Researcher: The target is an RES domain-containing protein from Alphaproteobacteria: MAKVWDEISGRFYRVLFEADRSVVLDGAKSPEGRFHHDGQPALYLSPSAEWAARAIDVYRRAGDPPRSTVPLKVDRAKIVDLRKASHCAALSINAEDAAIPWRPQRSRGDRADSWKLAEVVRASDADGMIYTARSARERWHLVLFRWNGSGGPTVAVTDLPAID

The starting nanobody, numbered sequentially, is: QVQLVESGGGLVQSGDSLRLSCTASGRSIIDFEMGWYRQAPGKRRELVADIFDDGSTYYADSVKGRFTISRDNTKDTVYLQMNSLKPEDTAVYYCNAEGELDGDLYWGKGTQVTVSS

Co-folded model of the target and the binder:
């Protein structure tokens, strides 16, 4: 039987304005994103505070709202890793669909290829997926499609200090 | 995590040129796919042009050859040069960025472009 996911636990990070810190676990707010639409839940996380923060430091301005890098503990997430050919083959996923520019597809009224990919993962036993950053192949991100519910992974703000 | 401010809109005549600017604050734009959308009264917001992190671009068919998107990462600014403007280009133009870390889209407030015949 082909394995379709890995179980992971670890520390992850989300960067948001300090004023929004209290809703850090609510997930994405826009109605459409790369891997979500129509109110589908999605929580986008970085495994590295440094990856999350590095672009921000070159751009700080007087008057910008303050930001926070919030460390989160993720426990027992079942994850389709799009970097692993075996996971992709088991679900008949083309991993390149995660990085195809989705906004031109949506502008033409088509469903995004990244949505179709995410829907396959959402319909599986997995809680989310790992994907590579489009702009930097050495970076990867985690998106969770369910968390803090019955039987899924837990995500909590950790008491460890933010790196930035 | 990104705040976008557009400028450069206005009233022009058919055939004129106009240059829009969109300045990002709060994060470097080097890792972001950036773009311009427009929305005319009674119409859906449509993608006009995208510029990717590697510098490659996309243009809607209605603006190809007339509009040019460019970016200056040292100023965190994206430009839309609009040449040979037509009344059909009249719209509010919005700057957009796709958030890398949270999967959300960021939008500017928009700038009005009006092209009289």
């Amino acid at each position: 039987m082909a394995k379709v996911w890995d179980e992971i636990s670890g520390r992850f990070y989300r960067v948001l304005f300090e004023a929004d810190r209290s809703v850090v676990l609510d997930g994405a707010k826009s109605p459409e994103g790369r891997f979500h639409h129509d109110g589908q839940p999605a929580l986008y996380l970085s495994p590295s505070a440094e990856w999350a923060a590095r672009a921000i430091d070159v751009y700080r301005r007087a008057g910008d709202p303050p930001r926070s890098t919030v460390p989160l503990k993720v426990d027992r997430a079942k994850i389709v890793d799009l970097r692993k050919a075996s996971h992709c083959a088991a679900l008949s996923i083309n991993a390149e669909d995660a990085a195809i520019p989705w906004r031109p597809q949506r502008s033409r009224g088509d469903r995004a290829d990244s949505w179709k990919l995410a829907e396959v993962v959402r319909a599986s036993d997995a809680d989310g997926m790992i994907y590579t950053a489009r702009s930097a192949r050495e970076r990867w991100h985690l998106v969770l499609f369910r968390w803090n519910g019955s039987g899924g992974p837990t995500v909590a703000v950790t008491d460890l200090p933010a790196i930035d | 995590q990104v705040q976008l401010v557009e400028s450069g809109g206005g009233l022009v005549q058919s055939g004129d040129s106009l240059r829009l600017s969109c300045t990002a604050s709060g994060r470097s734009i080097i890792d972001f796919e950036m773009g311009w959308y427009r929305q005319a009264p009674g119409k859906r917001r449509e993608l006009v042009a995208d510029i990717f992190d590697d510098g490659s671009t996309y243009y809607a068919d209605s603006v190809k050859g007339r509009f040019t998107i460019s970016r200056d990462n040292t100023k965190d600014t994206v430009y839309l040069q609009m040449n040979s403007l037509k009344p059909e280009d009249t719209a509010v133009y919005y700057c957009n960025a796709e958030g890398e870390l949270d999967g959300d889209l960021y939008w500017g407030k928009g700038t009005q472009v009006t092209v009289s015949s």

Modeller: Every structure and outcome here is a computed prediction, with no binding measurements behind it.

Researcher: Suppose the first round introduces Ser28Gly in CDR1. Is binding predicted to drop?

Modeller: No, it's predicted to rise. The starting nanobody has no reliable placement on the target, and Gly28 makes no lasting contact, so contacts don't explain the gain. Glycine may let the loop bend more favorably. This becomes the working design.

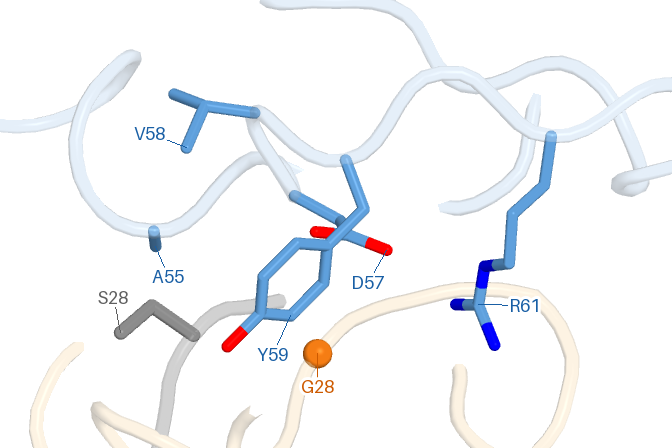
Ser28Gly near target Ala55, Tyr59 and Arg61, with the old side chain gray, the new one orange and target residues blue. These views use one predicted model apiece and draw its polar contacts as dashes; the text follows the consensus of the predictions, so the two can differ.

Researcher: Does Glu100Arg, in CDR3, improve recognition of the target?

Modeller: No, predicted recognition worsens, so Glu100 stays. It rests against target Ala133, Arg134 and His141 and hydrogen-bonds to the Arg134 backbone. With arginine, the binder's placement becomes uncertain, perhaps because a positive charge now faces Arg134.

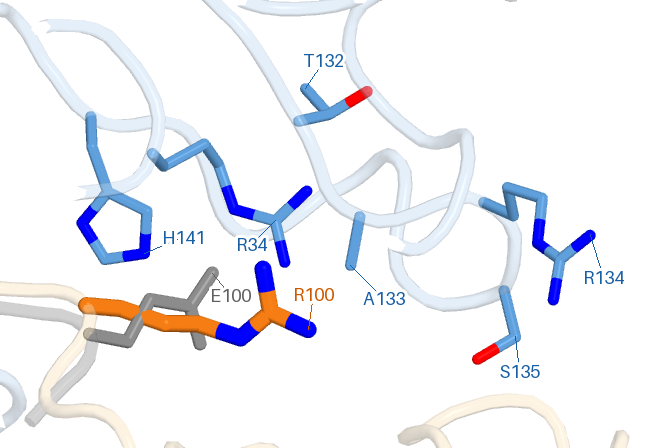
Glu100Arg with target Ala133, Arg134 and His141.

Researcher: Is Phe52Tyr, in CDR2, bad news for binding?

Modeller: No, it's predicted to be very good news, and it joins the working design. Both rings lie against target Pro101. Elsewhere, framework Ser25 gains contact with target Arg61, and framework Leu47 with target Arg103. The added hydroxyl has no evident partner, so the benefit may come from how the whole binder settles.

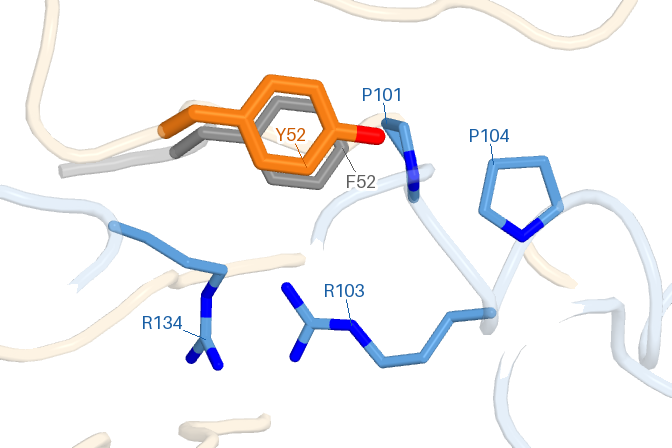
Phe52Tyr with target Pro101, Arg103 and Pro104.

Researcher: Does the CDR1 variant Arg27Glu outperform the working design?

Modeller: No, it's predicted to underperform, and we keep Arg27. The arginine leans on Ala55 in a target helix, whereas glutamate only grazes target Val15, Ile56 and Arg67. Binder Ser25 also loses target Arg61, so looser packing along this edge may be the cost.

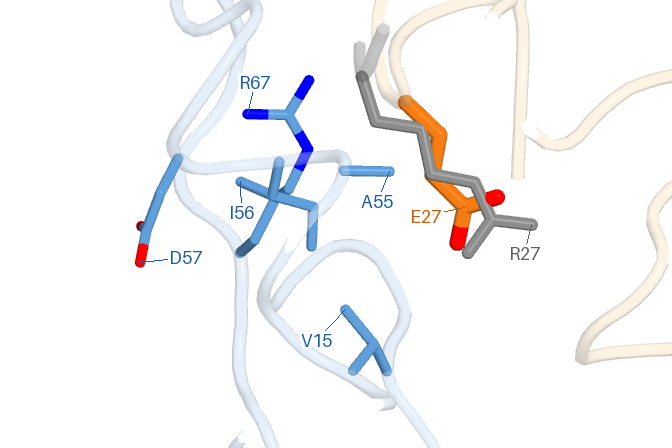
Arg27Glu with target Val15, Ala55, Ile56 and Arg67.

Researcher: Can I order Asp50Asn, in CDR2, without worrying about losing binding?

Modeller: No, predicted binding drops sharply. Asp50 forms a salt bridge with target Arg103, while asparagine, similar in shape but neutral, only brushes Arg103 and Pro104. Other contacts rearrange, with binder Glu100 gaining a hydrogen bond to target His141 but losing one to the Ser135 backbone. The charge probably matters, and Asp50 stays.

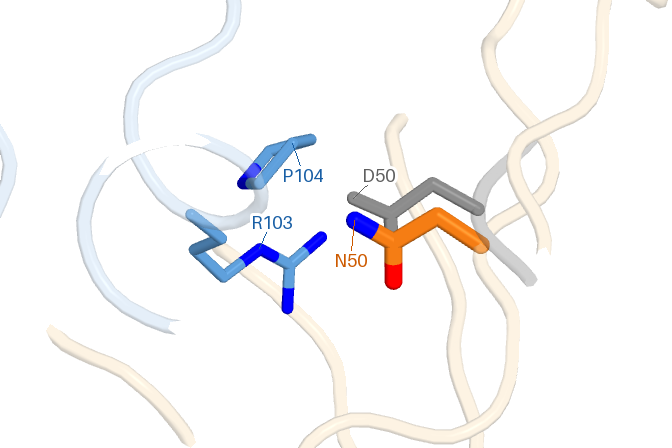
Asp50Asn with target Arg103 and Pro104.

Researcher: Does Gly103Asp, in CDR3, reduce affinity?

Modeller: Yes, predicted affinity falls steeply, so we leave it out. Binder Gly103 sits lightly beside target Gly33, Arg34, His36 and Tyr44. Aspartate forms a salt bridge with target Arg14, but the binder shifts, breaking its Glu33 bridge to target Arg34 and its Gly26 backbone hydrogen bond to target Arg67. The original arrangement may have no room for this side chain.

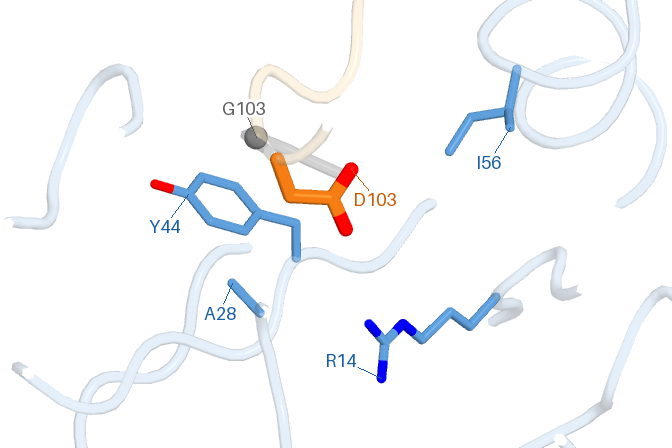
Gly103Asp with target Arg14, Ala28, Tyr44 and Ile56.

Researcher: Assume we introduce Met34Phe in CDR1. Is binding predicted to drop?

Modeller: Yes, by a lot, and Met34 stays. Either residue only skims target Arg103, yet binder Glu33 and Leu47 lose their packing against target Arg134 and Arg103, respectively. Position 34 usually points into a nanobody's core, so a rigid ring may disturb its neighbors from within.

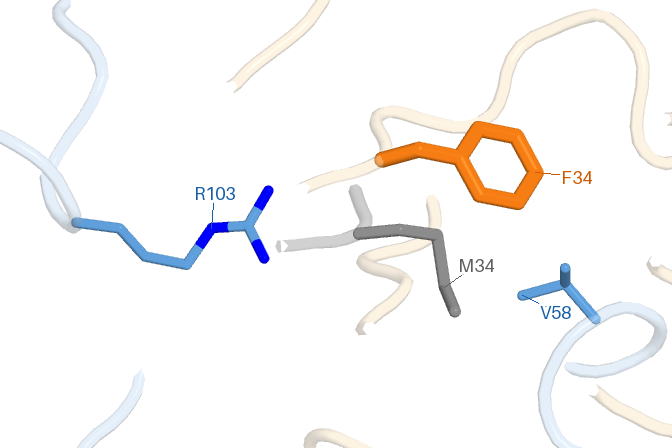
Met34Phe with target Val58 and Arg103.

Researcher: Does Glu33Tyr, next door, improve recognition?

Modeller: No, predicted recognition is much worse, and the mutation is discarded. Binder Glu33 makes salt bridges with Arg34 and Arg134, on separate target loops, and a backbone hydrogen bond to target Arg103. Tyrosine leaves the complex without a dependable arrangement. Lost charge, added bulk or both could be responsible.

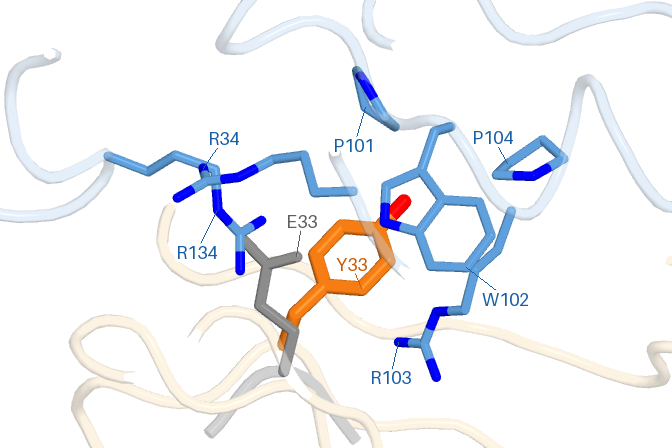
Glu33Tyr with target Arg34, Arg103 and Arg134.

Researcher: Is Glu100Asp bad news for binding?

Modeller: Yes, the prediction is far worse, so glutamate stays. Glu100 hydrogen-bonds to target Ser135 and the backbone of Arg134 and Ser135. The shorter aspartate loses those bonds, pairing with target Arg139 and making a backbone hydrogen bond to His141 instead. Binder Asp104 also loses its bond to the target's Lys29 backbone. Together with the arginine result, this suggests that both reach and charge matter here.

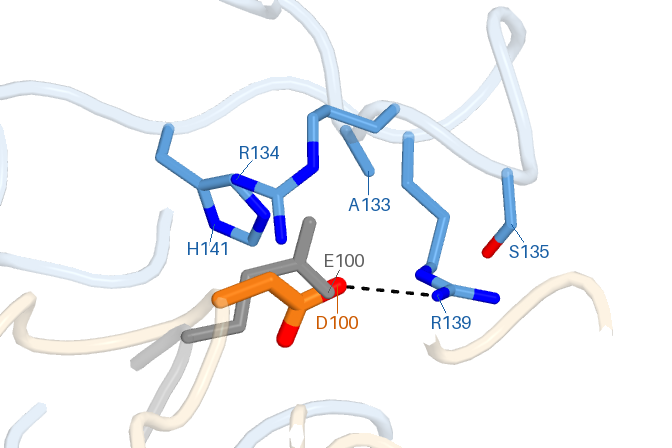
Glu100Asp with target Arg134, Ser135, Arg139 and His141.

Researcher: Does Leu105Tyr, in CDR3, outperform the working design?

Modeller: No, it's predicted to fall far short, and we retain leucine. Leu105 nestles against target Trp102, a natural hydrophobic pairing. With tyrosine, no convincing placement emerges, possibly because the longer, flat side chain doesn't fit.

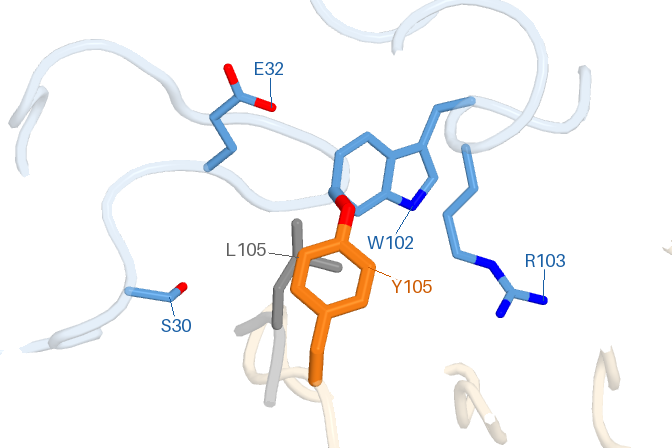
Leu105Tyr with target Ser30, Glu32 and Trp102.

Researcher: Can I order Asp53Ile, in CDR2, without risking binding?

Modeller: Yes, binding is expected to improve, and the working design takes it on. Isoleucine gives up aspartate's hydrogen bond to the target's Ser135 backbone but still lies against that residue. Meanwhile, binder Gln1 gains a hydrogen bond to the target's Phe17 backbone, and binder Arg27 and Glu100 add packing with target Ile56 and Ser135, respectively. A nonpolar group may be easier to bury here than a charge.

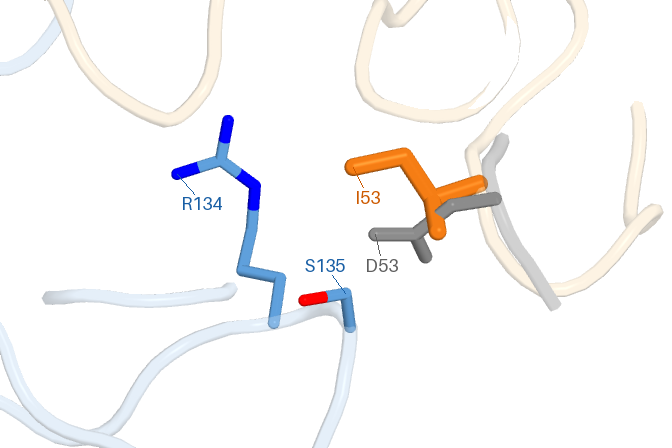
Asp53Ile with target Arg134 and Ser135.

Researcher: Does Glu98Asp, in CDR3, reduce affinity?

Modeller: Yes, modelled affinity decreases, so Glu98 remains. It forms salt bridges with target Arg34, Arg103 and Arg134 and hydrogen-bonds to Trp102. Aspartate holds on to Arg103 and Trp102 but loses the other arginines, apparently being too short to span the cluster.

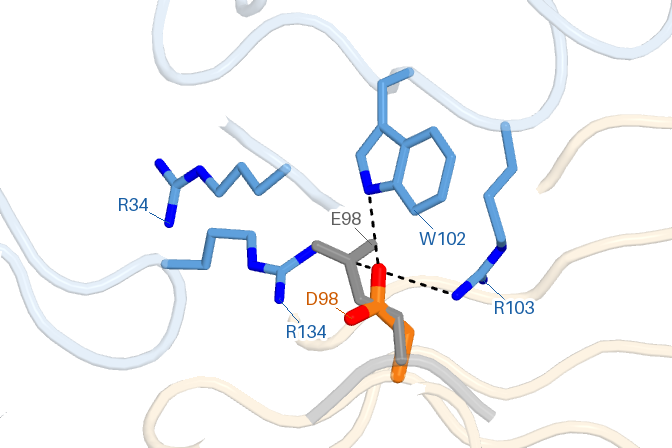
Glu98Asp with target Arg34, Trp102, Arg103 and Arg134.

Researcher: Suppose we try Arg27Glu again, now with Ile53 present. Is binding predicted to drop?

Modeller: No, it's predicted to stay about level, and the working design is unchanged. Arginine touches target Ala55 and Ile56, and this time glutamate keeps Ala55. The earlier penalty therefore seems to depend on the rest of the binder, rather than on a strict need for positive charge.

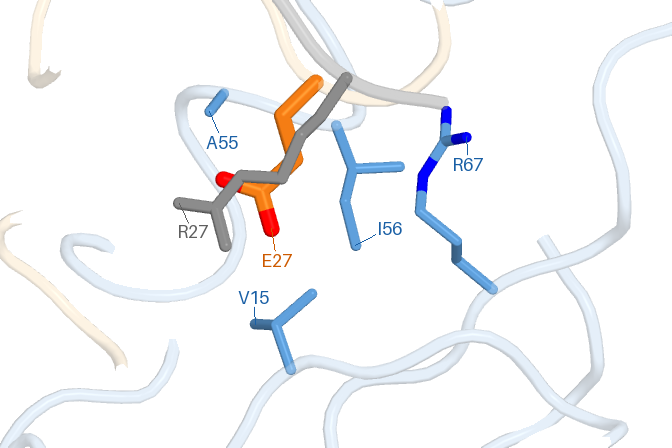
Arg27Glu with target Ala55, Ile56 and Arg67.

Researcher: Does Glu33Asn improve recognition?

Modeller: No, predicted recognition worsens greatly, and we keep Glu33. Its salt bridges to target Arg34 and Arg134 give way to faint contact with Arg103 and Arg134. Binder Glu98 loses its bridge to target Arg34 too, suggesting that the glutamates hold that arginine together.

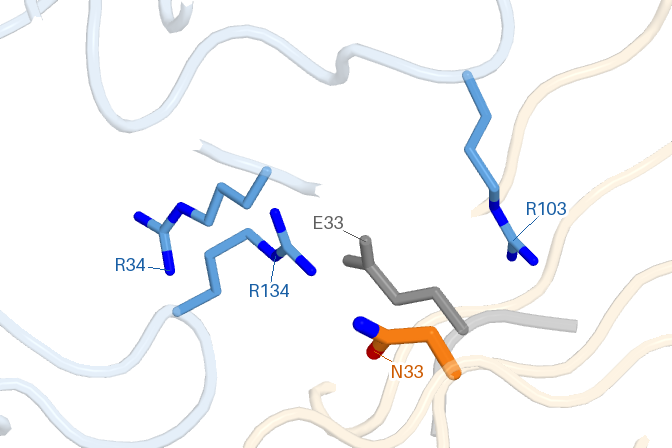
Glu33Asn with target Arg34, Arg103 and Arg134.

Researcher: Is Glu33Gln bad news for binding?

Modeller: Yes, it's predicted to be very bad news, and it isn't kept. Glutamine matches glutamate's length but cannot form its salt bridges to target Arg34 and Arg134, and the binder has no clear placement. Since tyrosine and asparagine also fare poorly, the missing negative charge is the likeliest common cause.

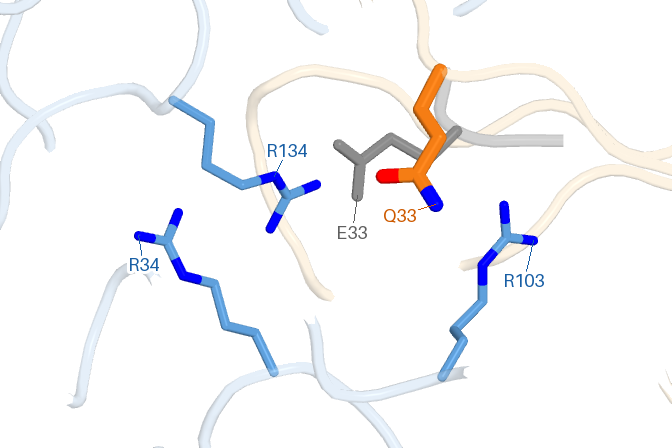
Glu33Gln with target Arg34, Arg103 and Arg134.

Researcher: Which design comes out best overall?

Modeller: Ser28Gly/Phe52Tyr/Asp53Ile, which is predicted to bind far better than the start and has a confidently modelled interface. Its sequence is: QVQLVESGGGLVQSGDSLRLSCTASGRGIIDFEMGWYRQAPGKRRELVADIYIDGSTYYADSVKGRFTISRDNTKDTVYLQMNSLKPEDTAVYYCNAEGELDGDLYWGKGTQVTVSS

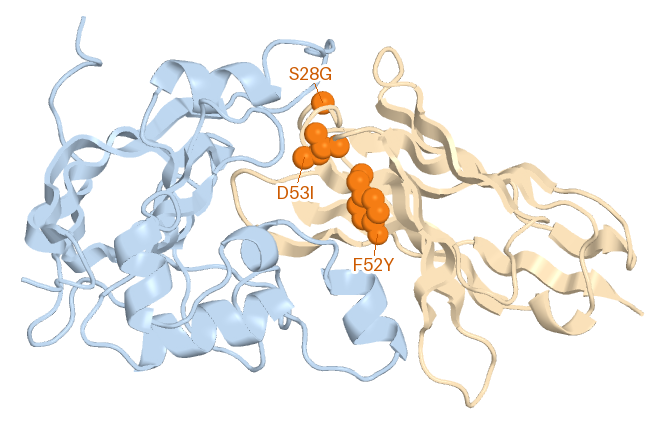
The final complex, with the target pale blue, the binder pale orange and side chains that differ from the start as orange spheres.

Researcher: What does this target want from a binder?

Modeller: Above all, the predictions favor well-placed acids facing target Arg34, Arg103 and Arg134: glutamate at binder positions 33 and 98, and aspartate at 50. They also favor Glu100, long enough to hydrogen-bond with the target's Arg134–Ser135 loop.

Around that center, they favor binder Tyr52 against target Pro101, Ile53 against target Ser135 and Leu105 against target Trp102, with glycine at binder positions 28 and 103. Position 27 looks more tolerant, depending on context.

They argue against neutralizing the key acids, shortening Glu98 or Glu100, making position 100 positive, or putting aromatic rings at 34 or 105. As Gly103Asp and Glu100Asp suggest, a new salt bridge can be a poor trade when it disrupts the existing network.